Client: The target is the PhnB protein from Allobranchiibius. What is the site like?

Consultant: It is a stretch of strands bordered by helix and loop residues. All structures here are predicted, and the binding changes are computed from them rather than measured.

Client: The target sequence is: MAISLNPYLNFKGRAREAMTFYASVLGGTPDLVTFAQFKMPVPAGEEENIMHGYLRTEKGLELMGADVPSTMQMNPVGGMTISLSGEADDDDELTAYWKGLSEGAKIDMPLEKAPWGAKFGQLTDKFGVPWLVNIQLEQPGS

The starting nanobody, numbered sequentially along its chain, is: QVQLVESGGGLVQAGGSLRLSCAASGSTERFFIEGWYRQAPGKQRELVAAIHIEGEIFYADSVKGRFTLSRDNAKNTVYLQMNSLKPEDTAVYYCNVYRLKSYWGQGTQVTVSS

This is the structural model for those sequences.
């Protein structure tokens, strides 16, 4: 069994919308399963919420997400940002991801060339998820 | 190919205990959801207990407080500890694991005599 590492995003009823949005930006088709499909006991009105969502893009990016039942407590999120990073050859692709994620987002730091020779930006997307994009351009002395 | 090996079923007196095991093999990746369902004669298959990859465990109301689901990550095995068994718990118990599709065990009979 291979080890993997990916974000797991928790929502309160918006997981279908969020995972569908991320797929539209990053590529792929999300696999979304509901509490009803697994006959899980959840409060009335939550049966069609997302018990588990999984996205693997054509480029190999992975995200998971779900709706936390109202009877369970969501842990506070703090000090974490999802990083999309690459090098100069990835500039067009990463810039396209940035533009897609920016729809309805709060731009915390616009994606711009920084004094250390990278393009860097941070945003909080319309679902409250923080992202950064870092594009390492050619280094001095290379 | 995913293969599920179920064990631990049998005949037990009311008030007794059984422990079911479901060992999974043939998967290179973790399952998102793992658990047990049961089906009594003439009834629809129902959830007993399931564990989500994040660690949350869901129990049917009829088994809460009596059954405990647990997972051994190293052995890729899910256990169902069934205590205080009742005749109403008599059923075929099916292991289920999910990653992009469901995989089902062959079922193991649990019979609780009064």

What does p.Glu29Ser do?

Consultant: Binder Glu29, in CDR1, forms a salt bridge with target Arg56. Predicted affinity is essentially unchanged. Serine only grazes target Met1 and Ala2, and some contacts shift elsewhere, so the bridge appears dispensable. The starting design remains the reference, the best so far.

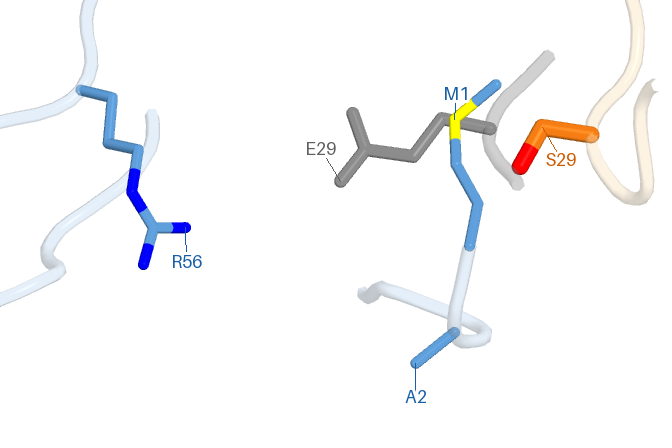
Close-up of p.Glu29Ser, with the old side chain gray, the new one orange, and target Met1, Ala2 and Arg56 blue. In every panel, a dashed line is a polar contact in that particular model; the text goes by what most predictions agree on, which may be fewer bonds.

Client: And p.Thr28Ser next door?

Consultant: Binder Thr28 brushes target Met1 and Ala2. Computed binding holds level. Serine makes a backbone-to-backbone hydrogen bond with Ala2, perhaps worth little at a chain end that may be mobile.

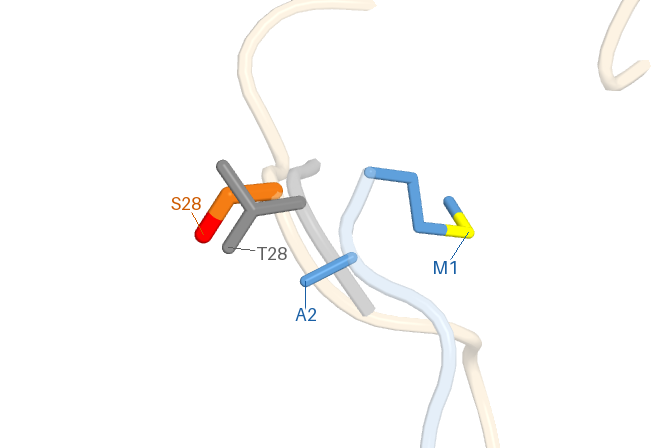
Mutation p.Thr28Ser beside target Met1 and Ala2.

Client: What about p.Thr28Ile + p.Tyr98Arg?

Consultant: Binder Thr28 is peripheral, while Tyr98, in CDR3, hydrogen-bonds to target Asp31 and rests against Val33 and Phe38. This variant is a large predicted loss. It has no reliable pose; I suspect the missing ring, but the pair does not separate the mutations.

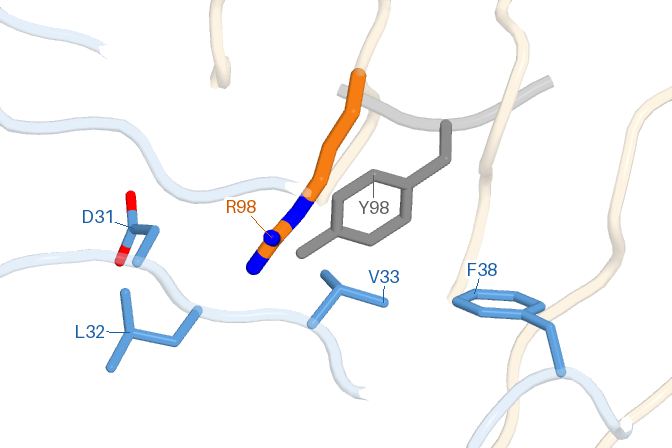
Mutation p.Tyr98Arg with target Asp31, Leu32, Val33 and Phe38.

Client: How does p.Glu54Leu fare?

Consultant: Binder Glu54, in CDR2, lies against target Tyr8. The mutation is computed to be neutral. Leucine keeps that contact, which apparently needs no charge.

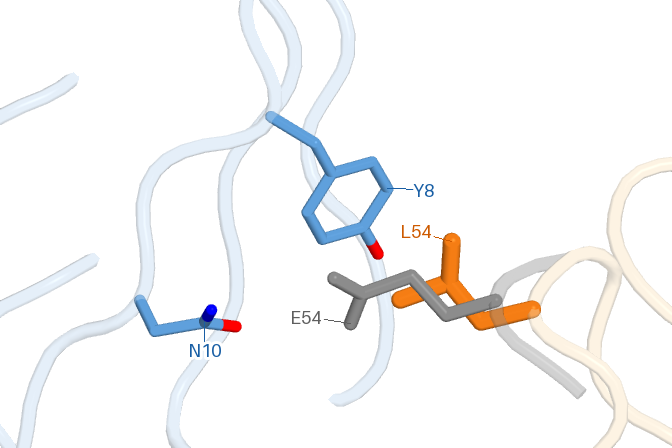
Mutation p.Glu54Leu with target Tyr8 and Asn10.

Client: And p.Thr28Arg?

Consultant: The binder's threonine hardly reaches target Met1 and Ala2. Predicted affinity stays about the same. Arginine leans on Met1, but contact with this terminus seems to add little.

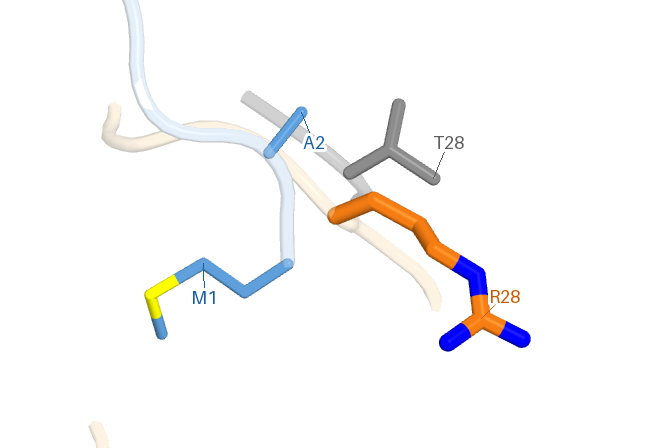
Mutation p.Thr28Arg near target Met1 and Ala2.

Client: What happens with p.Arg30Leu + p.Phe32Met?

Consultant: In the binder's CDR1, Arg30 contacts target Met1, and Phe32 sits against target His52, Tyr54 and Met64. Computed binding scarcely moves. Leucine finds no lasting partner, while methionine keeps target His52 and Met64, so it may substitute adequately for the ring.

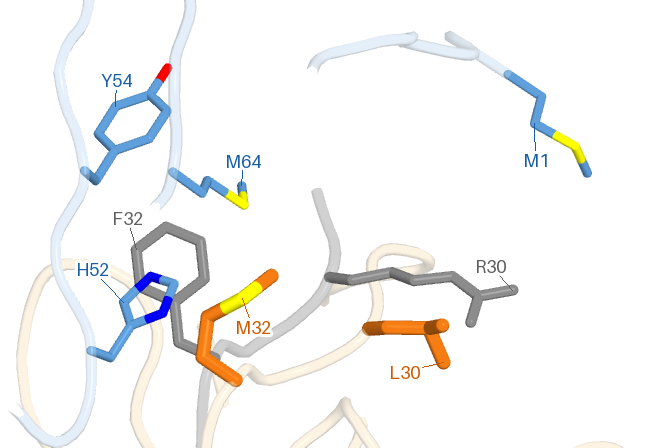
Mutations p.Arg30Leu + p.Phe32Met with target Met1, His52, Tyr54 and Met64.

Client: And p.Glu29Tyr + p.Tyr98Ser?

Consultant: Binder Glu29 pairs with target Arg56, and binder Tyr98 meets target Asp31, Val33 and Phe38. The variant is far less likely to bind, by the model. No dependable pose emerges. Both steep drops so far remove Tyr98, which implicates it without isolating it.

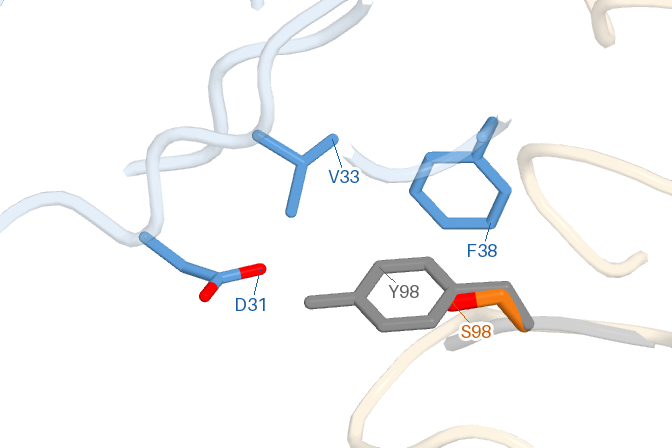
Mutation p.Tyr98Ser, laid onto the reference pose, with target Asp31, Val33 and Phe38.

Client: What about p.Tyr59Arg?

Consultant: Binder Tyr59, in CDR2, only skims target Pro41. There is no appreciable predicted change. Arginine skims it too, suggesting a position at the margin of the interface.

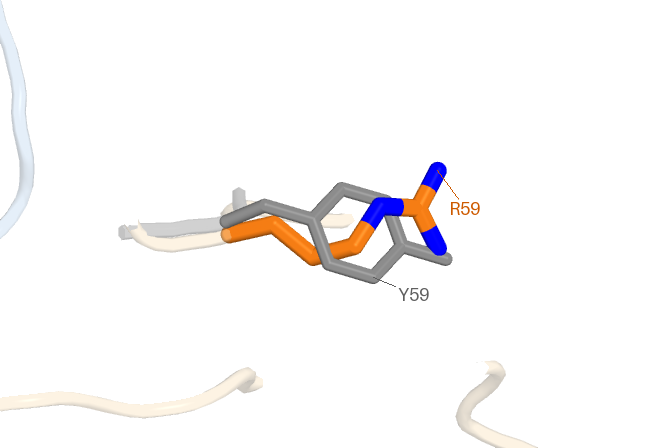
Mutation p.Tyr59Arg, with no target residue near enough to draw.

Client: And p.Arg30Gln?

Consultant: Binder Arg30 rests on target Met1. Predicted affinity holds steady. Glutamine makes only a glancing contact there, again suggesting that Met1 contributes little. The reference is still the starting design.

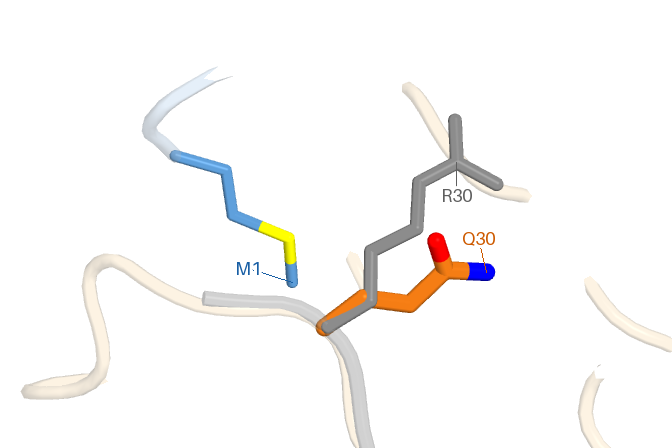
Mutation p.Arg30Gln beside target Met1.

Client: What does p.Glu56Arg do?

Consultant: Binder Glu56, in CDR2, touches target Met72. Computed binding goes up, and this variant becomes the reference. Arginine keeps Met72 and also reaches target Val68, although the hydrogen bond between binder His52 and target His52 disappears. The longer side chain probably covers more nonpolar surface. Positive charge might also suit nearby target Asp67, but no salt bridge is predicted.

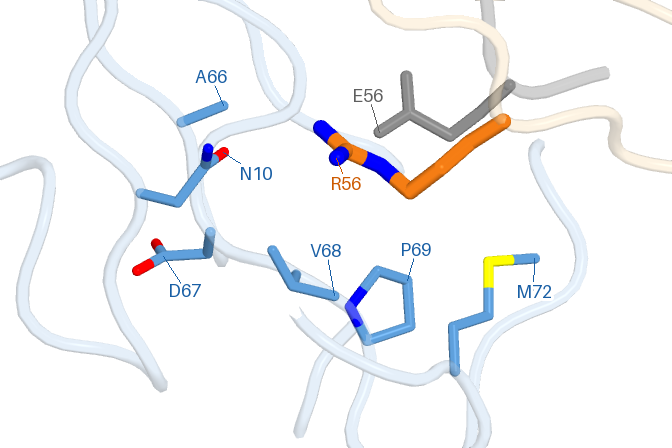
Mutation p.Glu56Arg with target Asp67, Val68, Pro69 and Met72.

Client: On that background, how about p.Ile33Ala?

Consultant: Binder Ile33, in CDR1, contacts target Phe38 and Met51. Predicted affinity rises, so the mutation is carried forward. Alanine keeps only Met51; binder Ala50 also loses target Met40, and binder Tyr98 loses its hydrogen bond to target Asp31. Those losses do not explain a gain, though a smaller side chain may relieve crowding.

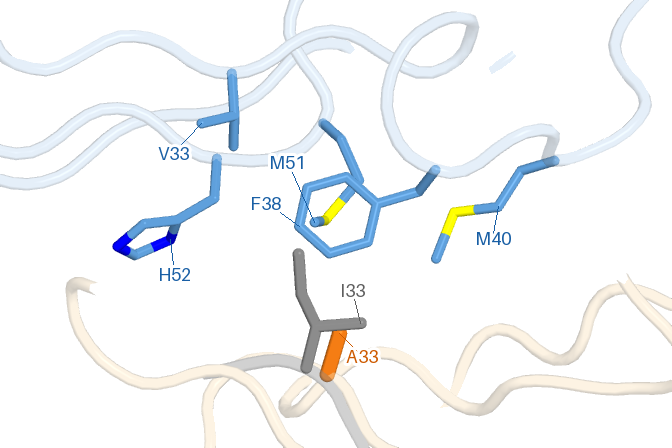
Mutation p.Ile33Ala with target Val33, Phe38, Met40, Met51 and His52.

Client: And p.Glu54Gln + p.Leu100Gly?

Consultant: In the current reference, binder Glu54 lies against target Tyr8 and hydrogen-bonds to Asn10, while binder Leu100, in CDR3, touches target Tyr54. The pair is computed to be favorable and joins the reference. Glutamine keeps both interactions, and glycine has no stable contact. Removing a charge or freeing the loop could help, but neither mutation can take the credit alone.

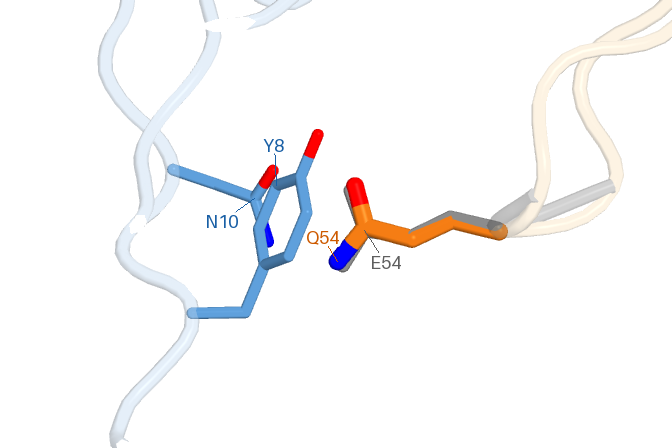
Mutation p.Glu54Gln with target Tyr8 and Asn10.

Client: What about p.Tyr98Met?

Consultant: Binder Tyr98 now sits against target Val33 and Phe38. Predicted affinity falls sharply. The variant cannot be placed with confidence. This single mutation suggests that hydrophobicity is not enough here and that the flat ring matters.

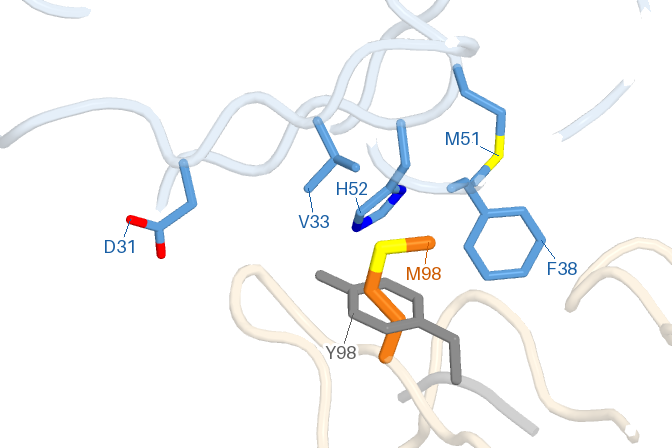
Mutation p.Tyr98Met with target Asp31, Val33, Phe38, Met51 and His52.

Client: How does p.Phe58Ile fare?

Consultant: Binder Phe58, in CDR2, nestles among target Phe35, Met40, Pro69 and Met72. The mutation is computed to be strongly unfavorable. There is no trustworthy pose to inspect, but the shorter, branched isoleucine probably cannot span that nonpolar cluster.

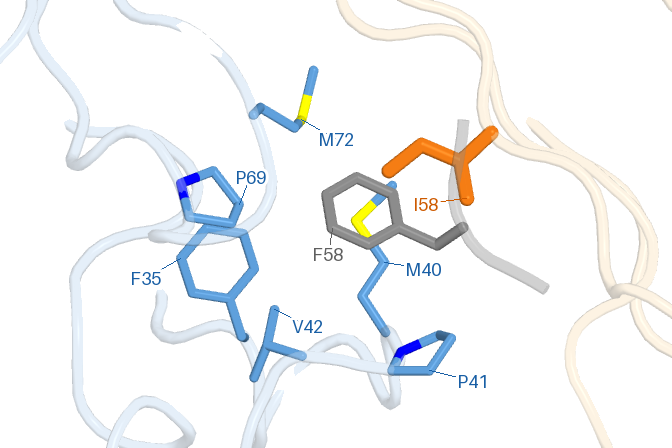
Mutation p.Phe58Ile with target Phe35, Met40, Pro69 and Met72.

Client: And p.Phe32Asn?

Consultant: Binder Phe32 lies against target His52 and Met64. Computed binding goes down. Asparagine touches that histidine and hydrogen-bonds to it, but loses Met64. Methionine keeps Met64 in the earlier, neutral pair, so nonpolar contact there seems worth more than the new bond.

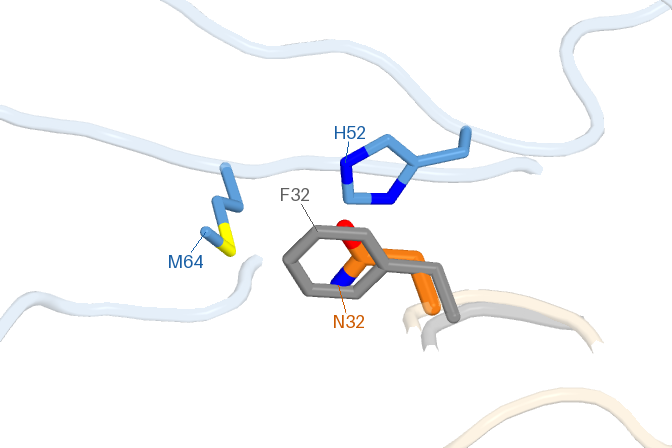
Mutation p.Phe32Asn with target His52 and Met64.

Client: What does p.Tyr98Arg do alone?

Consultant: The binder's tyrosine covers target Val33 and Phe38. Replacing it brings a large predicted loss. Arginine retains Phe38 but not Val33. Binder Leu47 also loses target Lys39, and new contacts with target Met1 and Pro41 do not compensate. A flexible, charged side chain probably fits this nonpolar patch poorly.

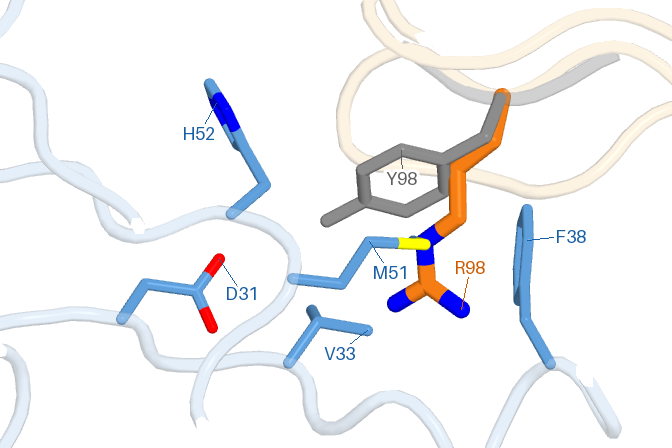
Mutation p.Tyr98Arg with target Asp31, Val33, Phe38, Met51 and His52.

Client: Which design is best overall?

Consultant: The one carrying p.Ile33Ala + p.Glu54Gln + p.Glu56Arg + p.Leu100Gly. Its predicted affinity is far above that of the start, and its interface is modelled with confidence. Its sequence is: QVQLVESGGGLVQAGGSLRLSCAASGSTERFFAEGWYRQAPGKQRELVAAIHIQGRIFYADSVKGRFTLSRDNAKNTVYLQMNSLKPEDTAVYYCNVYRGKSYWGQGTQVTVSS

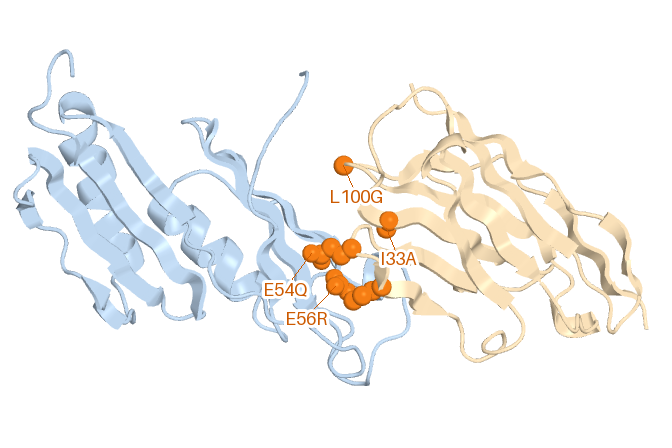
The whole final complex, with the target pale blue, the binder pale orange, and side chains that differ from the start as orange spheres.

Client: So what does this target want from a binder?

Consultant: The predictions favor aromatic rings at binder positions 58 and 98: phenylalanine against target Phe35, Met40, Pro69 and Met72, and tyrosine against target Val33 and Phe38. They also favor a sizeable nonpolar residue at binder position 32, alanine at 33, arginine at 56, and glutamine at 54 together with glycine at 100.

Binder framework residues Tyr37, Arg45 and Leu47 hold the target from Phe38 to Pro41, and binder His52 hydrogen-bonds to target Tyr8 and the Met51 backbone, though no variant tests them. Single mutations at binder positions 28, 29, 30 and 59 make little computed difference. By the model, the things to avoid are giving up the ring at 58 or 98, even for another hydrophobic side chain, and putting a short polar residue at 32.